The target is a PfkB family carbohydrate kinase from Pseudomonadota, possibly a single domain of it.

Target sequence: MSLQAITVTLNPAIDQTIQLEHLQPGAVHRASSVRNDAGGKGINVAACLADWGSQVAALGVLGVGNAGVFKALFRERGIADHCQRVAGETRTNLKLVDARSNDTTDINLPGLRLGPAHLQGVADHLAPLLRPGLPVVLSGSLPAGLPDDRWLALPAQASAARARVLRDPSGMPLA

Starting binder sequence: MSDAEEREELFDLFIIVVMFFGDQYAELRELARELRKNPGSAVPKFERLLEEARSDGEYPEEVEEALERLIEMLR

Structure prediction before any mutation:
């Protein structure tokens, strides 16, 4: 089966949802449950397209320390895993759900720092997959460690191969 | 517009919707499964997202346009 879309997620997240009876700043809490989900805009797009029945490749960067959540999603949905693995952990976005108020408090932890070698690694994984007319989704936040404009090499590469680049219409990322 | 061009447009419009409604991820996944099985049955859910986009000033105008066109194509 031929590939129908590529998604590129440069700063993925694990969305950790923590259920609490009542959130009180300064107190010690005991969670009633914790759930971890693979996250990031490009990851969400890949999962939705796979659920629609499309053959999708997920590209980007995952920390080796907690990649299991992403691997499980990719295996379960038949998403082709083309993500580069790097030392460390993918960032966690905490969602504290207060059952009493029904409010959610978000705490977004810092992500991976990536450099020129990682940018080159993503470009190398992308190159053999590109073909004219293929949708390539480049969306989501950029990781620390490299000037934001350096990541523009990826949409430029895809455009040069005549792929159909789709990105956040209001700005960068790649925006 | 050819069938291939319509399919590409529908694909791109859905991608835009998913990119901007990511806080509703579980619902978007179910919507994708509905699109696969019975595209017309997905229209009410897209209409609800369009109402949300119109009432909430946080969404770019392009999201409203994508939803309007997507609904038109599925009817």
């Amino acid at each position: 089966m031929s590939l129908q879309a590529i998604t590129v997620t440069l700063n993925p997240a694990i969305d950790q949802t923590i259920q609490l009876e009542h959130l009180q700043p300064g107190a010690v809490h005991r969670a009633s449950s914790v759930r971890n989900d693979a996250g990031g805009k490009g990851i969400n797009v890949a999962a939705c397209l796979a659920d629609w029945g499309s053959q999708v490749a997920a590209l980007g960067v995952l920390g080796v320390g907690n990649a299991g959540v992403f691997k499980a999603l990719f295996r379960e949905r038949g998403i082709a895993d083309h993500c580069q693995r790097v030392a460390g952990e993918t960032r966690t976005n905490l969602k504290l759900v207060d059952a009493r108020s029904n409010d959610t408090t978000d705490i977004n932890l810092p992500g991976l720092r990536l450099g020129p070698a990682h940018l080159q690694g993503v470009a190398d994984h992308l190159a053999p997959l590109l073909r004219p007319g293929l949708p390539v989704v480049l969306s989501g936040s950029l990781p620390a460690g490299l000037p934001d404009d350096r990541w523009l090499a990826l949409p430029a590469q895809a455009s040069a191969a005549r792929a159909r680049v789709l990105r956040d219409p209001s700005g960068m990322p790649l925006a | 517009m050819s069938d291939a061009e319509e399919r590409e447009e529908l694909f791109d419009l859905f991608i835009i919707v998913v990119m901007f409604f990511g806080d509703q991820y579980a619902e978007l996944r179910e919507l994708a499964r509905e699109l696969r099985k019975n595209p017309g049955s997905a229209v009410p859910k897209f209409e609800r997202l369009l109402e949300e986009a119109r009432s909430d000033g946080e969404y770019p105008e392009e999201v409203e346009e994508a939803l309007e066109r997507l609904i038109e194509m599925l009817r």

All structures and binding effects described here are computed predictions, not experimental findings.

The first step models F11R in the binder's first helix, and it appears to enhance predicted binding to the target. F11 lies against target residues A5, L49, W52, S54 and P135. R11 keeps W52 and P135, gives up the others, and hydrogen-bonds to the backbone of the target's Q4. The site may favor a side chain that pairs a nonpolar stem with a polar tip. F11R is carried forward.

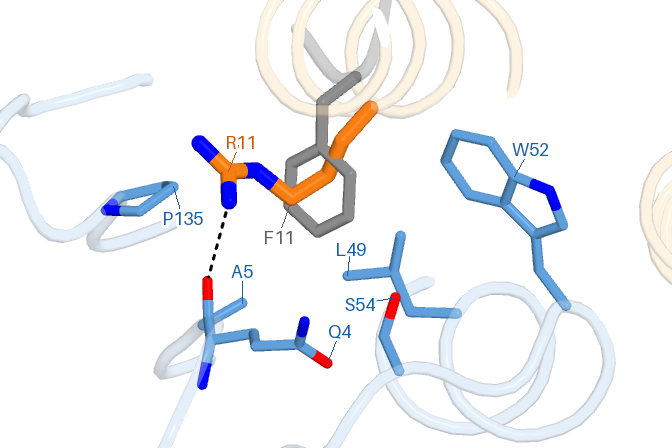
Binder replacement F11R beside target Q4, L49, W52 and P135, with the old side chain gray, the new one orange and target residues blue. Only one of the repeated predictions is pictured each time, with dashes for its possible hydrogen bonds; the text counts only contacts that most of the models share.

The L35M/E62F variant's predicted engagement with the target likely intensifies. In the binder's second helix, M35 rests on the target's W52 just as L35 does, while position 62, in the fourth helix, has no steady target contact as either residue. The contacts do not explain the gain, and neither replacement can be credited alone. Both join the running best.

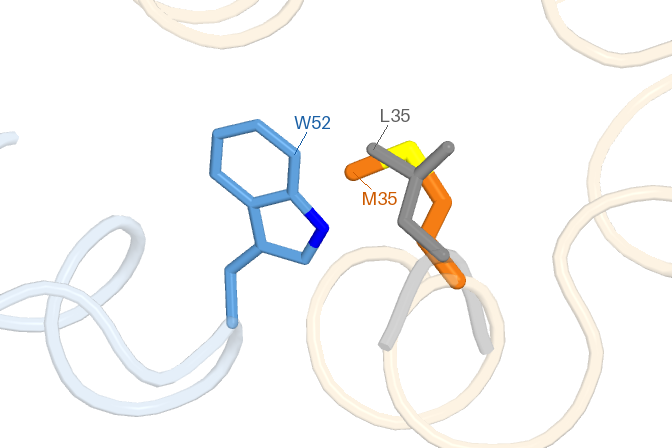
Binder replacement L35M next to target W52.

For the L10M/F20H variant, the modeled interface binds about as well as before. Binder position 10 touches the target's W52 as either leucine or methionine. F20 only grazes target D168 and P169, and H20 is similarly loose against P169 and G171, which suggests that this position contributes little. The running best is unchanged.

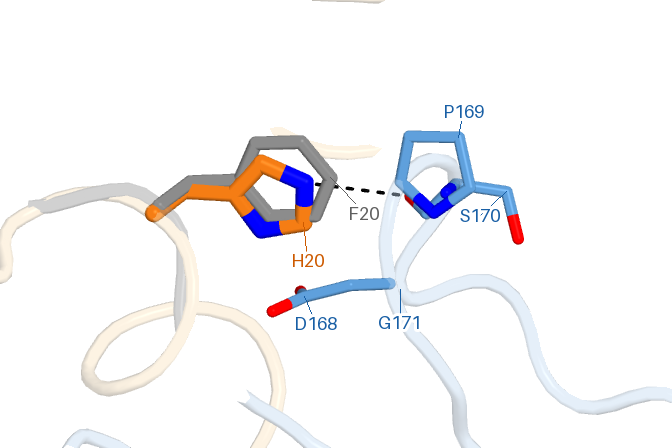
Binder replacement F20H near target D168, P169 and G171.

In this model, V18D appears to leave the binder worse at binding the target. V18, in the first helix, sits against target N44, V45 and C48, whereas D18 retains only C48. The binder's I15 also loses target V45. A carboxylate is probably costly to bury on this largely nonpolar face of the target helix, and valine stays.

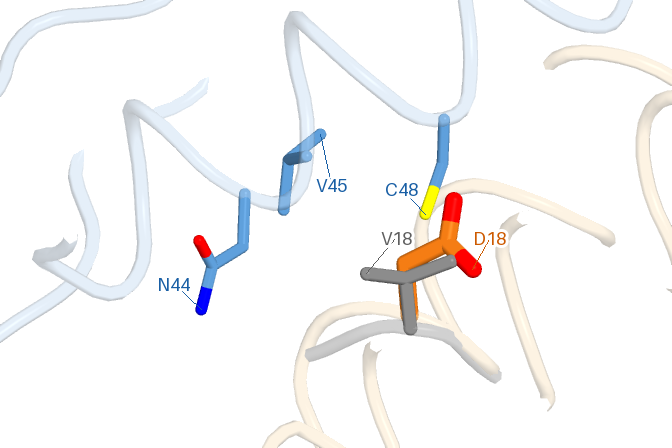
Binder replacement V18D with target N44, V45 and C48.

In simulations of the complex, the R11F/R33K variant is predicted to bind less favorably than the running best. F11 recovers its original contacts but forfeits the hydrogen bond to the target's Q4. K33 still touches target D51, but lacks the salt bridge that R33 makes and lies near the positive charge of target R77. The reversal at position 11 agrees with the first step, although either replacement could contribute. Both arginines are retained.

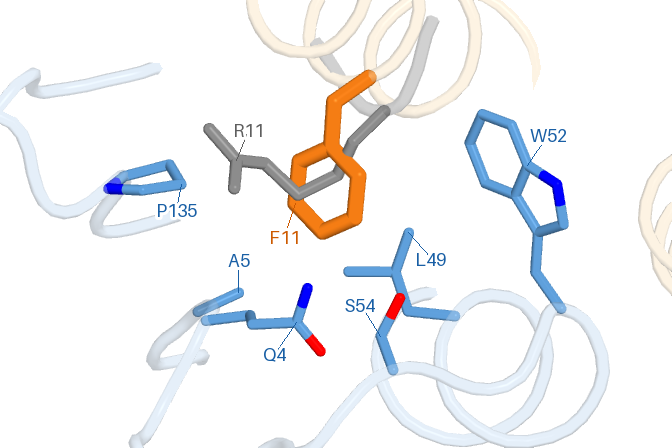
Binder replacement R11F with target Q4, A5, L49, W52, S54 and P135.

The next step models R29E, which appears to impair predicted binding to the target. R29, in the second helix, lies along target A47, C48 and D51 and forms a salt bridge with D51, despite the nearby like charge of target R77. E29 pairs with R77 instead, but loses that packing and brings a negative charge close to D51. The new salt bridge seems a poor exchange, and R29 remains.

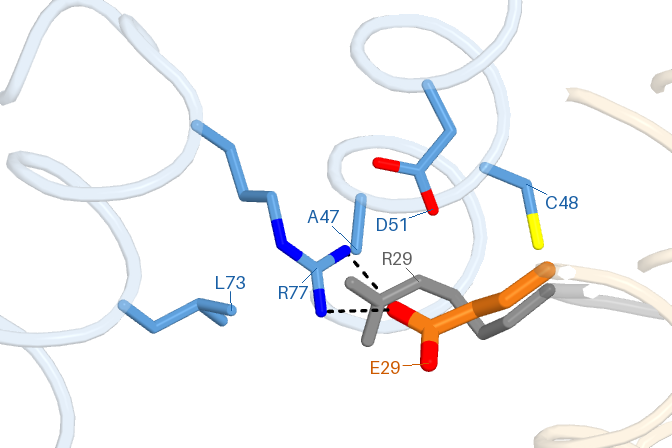
Binder replacement R29E with target A47, C48, D51 and R77.

The A32T variant's engagement with the target likely fades sharply in the prediction. A32 of the second helix nestles against target C48, D51 and W52, and T32 keeps only the latter two. Binder residues F14, I15 and R29 also lose contact with target C48, V45 and A47, respectively. Such widespread loss suggests that the larger side chain props the binder away from the target helix. Alanine is kept.

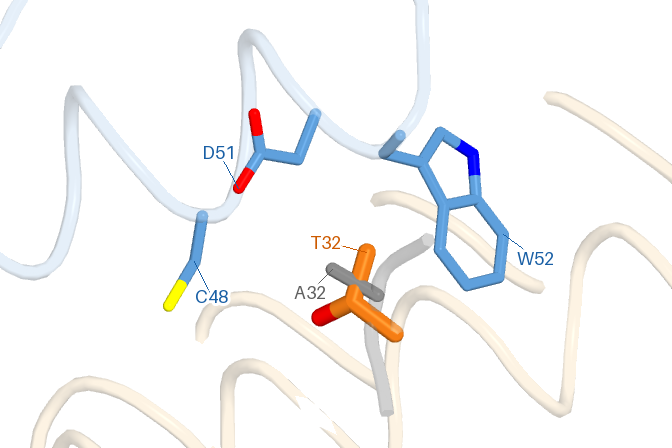
Binder replacement A32T with target C48, D51 and W52.

For the L10I/D12E variant, the interface is predicted to bind better. I10 preserves the contact with the target's W52. E12 keeps the salt bridge to target R164 and now also lies against that residue, plausibly because glutamate reaches farther. The binder's R11 shifts as well, leaving target P135, touching Q4 and hydrogen-bonding to S54. The separate contributions are unresolved, and both replacements enter the running best.

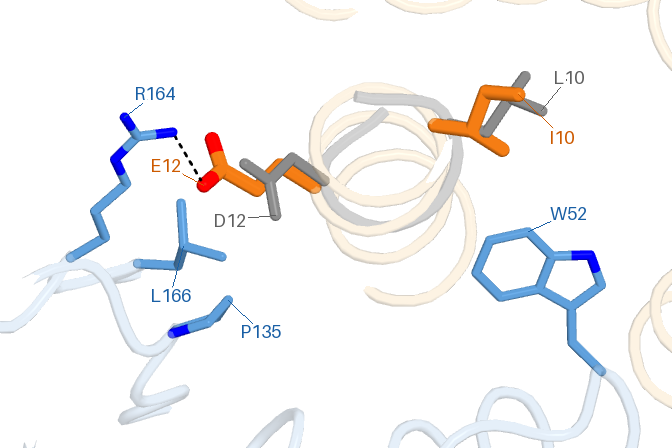
Binder replacements L10I and D12E with target W52, P135, R164 and L166.

In this model, L28F/A32Y appears to leave the binder much worse at binding the target. Binder position 28 makes only slight contact with target C48 as either residue. Y32 gains a hydrogen bond to the backbone of target D51 but loses C48, while binder I15, Y25 and R29 lose target V45, N44 and A47, respectively. The resemblance to A32T points to crowding at position 32, though L28F may contribute. Neither is adopted.

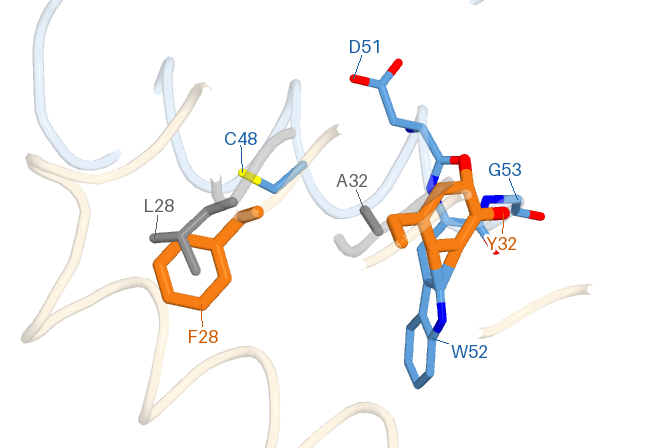
Binder replacements L28F and A32Y with target C48, D51 and W52.

In simulations, the I15E/R29M variant is expected to bind far less favorably than the running best. The binder cannot be placed reliably, so its new contacts are unknown. In the running best, I15 occupies a hydrophobic patch formed by target V45, L49, V137 and L166, an unlikely home for glutamate. Methionine also cannot reproduce R29's salt bridge to target D51. Either change could be responsible, and both are discarded.

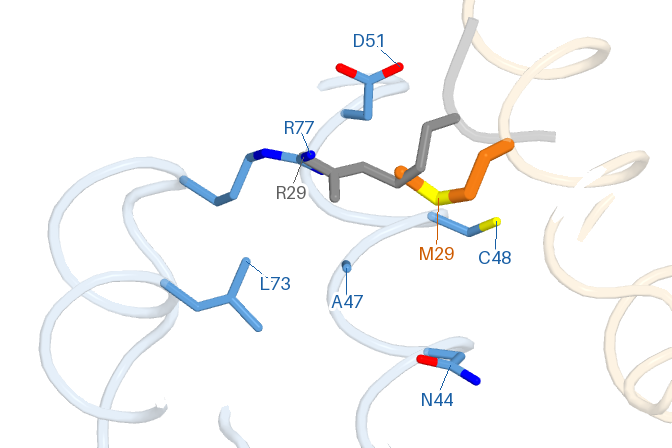
Binder replacement R29M with target A47, C48, D51 and R77.

What is modeled next is M19I, and it appears to leave binding essentially unaffected. M19, in the first helix, reaches target V137, R167 and D168, while the shorter, branched I19 touches only D168. The lost contacts therefore seem to matter little. The running best keeps methionine.

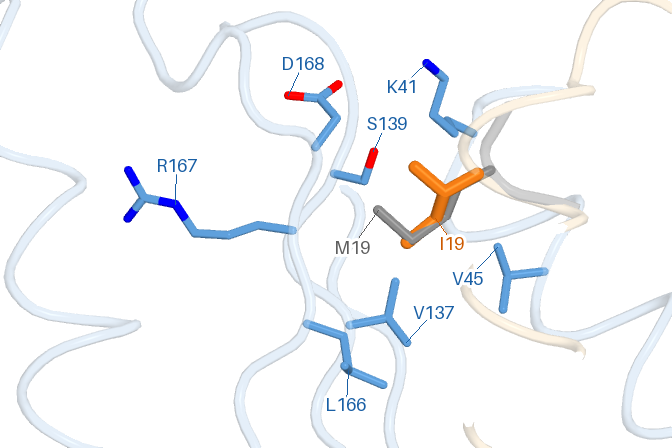
Binder replacement M19I with target V137, R167 and D168.

The M19Y/M35I variant's computed engagement with the target likely weakens greatly. Y19 touches target V137, S139, L166 and R167, and forms two hydrogen bonds, one from its own backbone to target K41 and another to the backbone of target D168. I35 stays on the target's W52. However, binder I15 loses target V45 and binder A32 loses target C48. Either the bulky ring or the branched isoleucine may disturb the central fit, outweighing the new contacts. Both methionines stay.

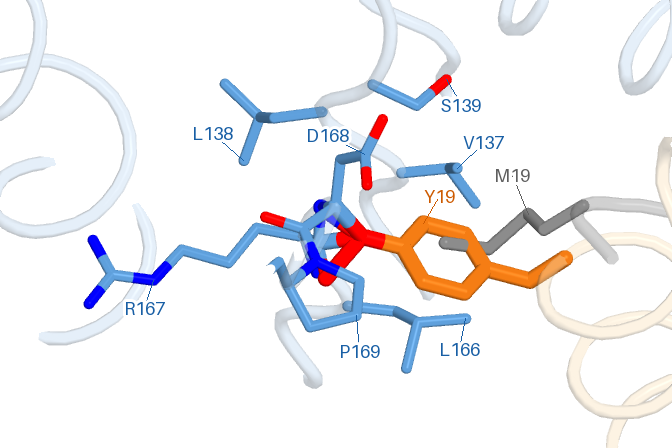
Binder replacement M19Y with target V137, S139, L166, R167 and D168.

For the E12D/D56S variant, the predicted interface binds much as the running best does. D12 loses the extra packing against target R164 but holds the salt bridge, and position 56, in the third helix, has no steady target contact before or after. Either acidic residue thus seems adequate at position 12, which casts doubt on glutamate's reach as the source of the earlier gain. Neither replacement is carried forward.

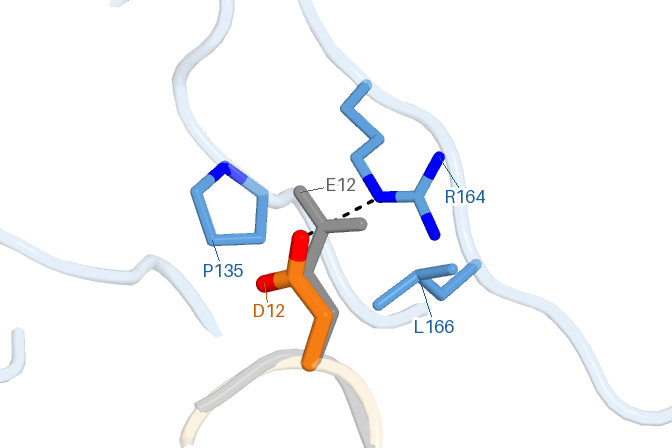
Binder replacement E12D with target P135, R164 and L166.

In this model, R36A appears to leave the binder no better or worse at binding. R36, in the second helix, touches target W52 and G53 without forming a salt bridge, and A36 still reaches W52. The long charged side chain seems dispensable here, but with no gain the running best retains it.

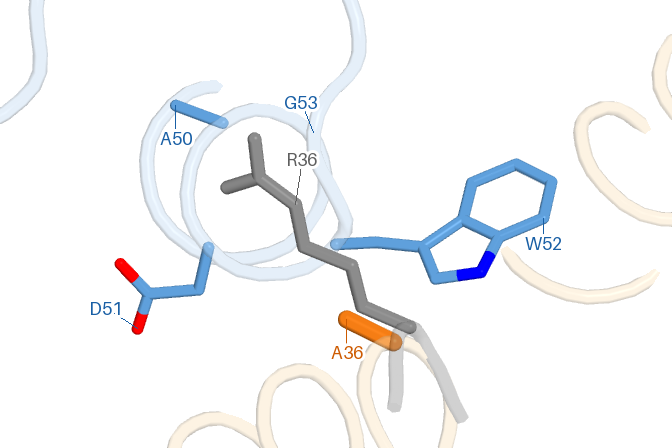
Binder replacement R36A with target W52 and G53.

In simulations of the complex, the F14Y/A32V variant is predicted to bind far less favorably than the running best. Y14 keeps F14's contact with target C48 and adds W52. V32 loses C48, and binder R11, I15 and R29 lose target W52, V45 and A47, respectively. Much of this repeats the pattern seen with threonine and tyrosine at position 32, again implying a lack of room, although F14Y is not tested alone. Both are dropped.

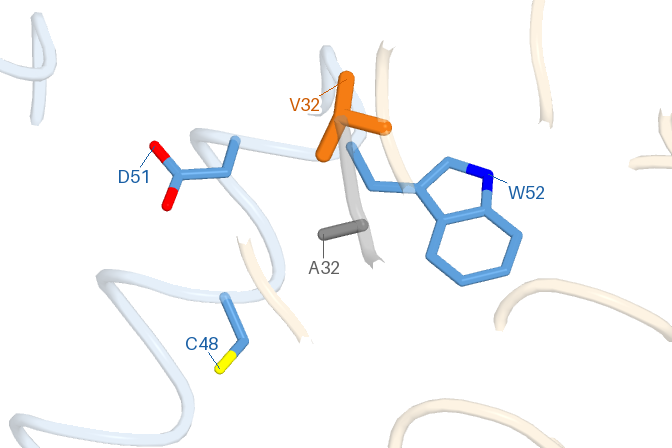
Binder replacement A32V with target C48, D51 and W52.

The following step models I15G/R29N, which appears to impair predicted binding severely. No dependable arrangement of the complex emerges. Glycine removes the side chain that fills the target's hydrophobic patch around V45 and L49, and may destabilize the binder's helix. Asparagine lacks the charge for a salt bridge to target D51. The two effects cannot be separated, and I15 and R29 are retained.

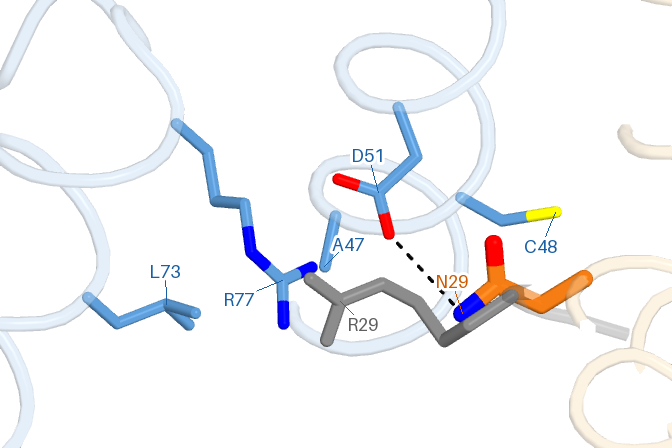
Binder replacement R29N with target A47, C48, D51 and R77.

The I10T/M35I variant's predicted engagement with the target likely declines. Both binder positions still touch the target's W52, so the contacts offer no clear explanation. Threonine is more polar than the other residues tried at position 10 and may suit the tryptophan less well. M35I also appears in an earlier unfavorable pair, but is never isolated. Neither replacement is kept.

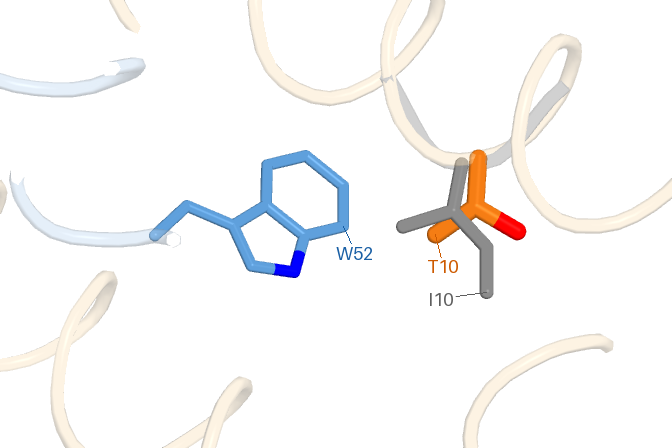
Binder replacement I10T next to target W52.

The best design overall carries L10I/F11R/D12E/L35M/E62F. It is predicted to bind far better than the starting design, with a confidently modeled interface.

Final binder sequence: MSDAEEREEIRELFIIVVMFFGDQYAELRELAREMRKNPGSAVPKFERLLEEARSDGEYPEFVEEALERLIEMLR

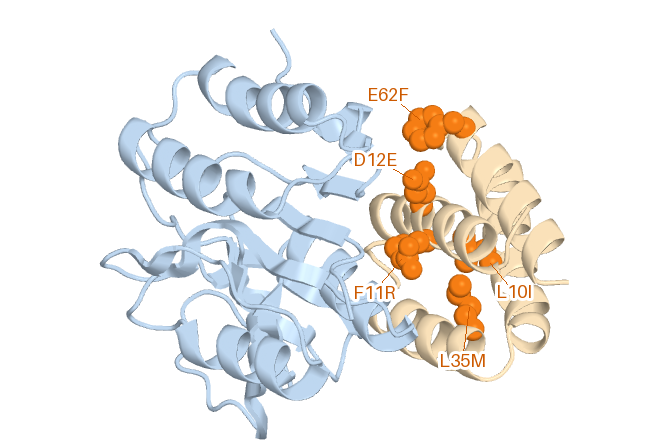
The final complex, with the target pale blue, the binder pale orange and side chains that differ from the start shown as orange spheres.

The predictions favor a binder whose first two helices fit closely against the target helix spanning N44 to W52. Binder I15 and V18 supply nonpolar side chains to the surface around target V45, C48 and L49, supported by binder F14 and Y25. Binder position 32 favors alanine, since every larger residue tried accompanies a large predicted loss. The target's W52 is flanked by nonpolar residues at binder positions 10 and 35, here isoleucine and methionine.

Around this core, the predictions favor arginine at binder position 11, hydrogen-bonding near target Q4 and S54, and arginine at 29 and probably 33, pairing with target D51. Either acidic residue at binder position 12 can pair with target R164. Binder position 36 tolerates alanine, 20 appears to accept histidine, and 19 accepts isoleucine, though tyrosine there is suspect. The changes to avoid are added bulk at 32, a negative charge at 18 or 29, and probably loss of the hydrophobic side chain at 15. New contacts at the edge do not appear to compensate for a looser central fit.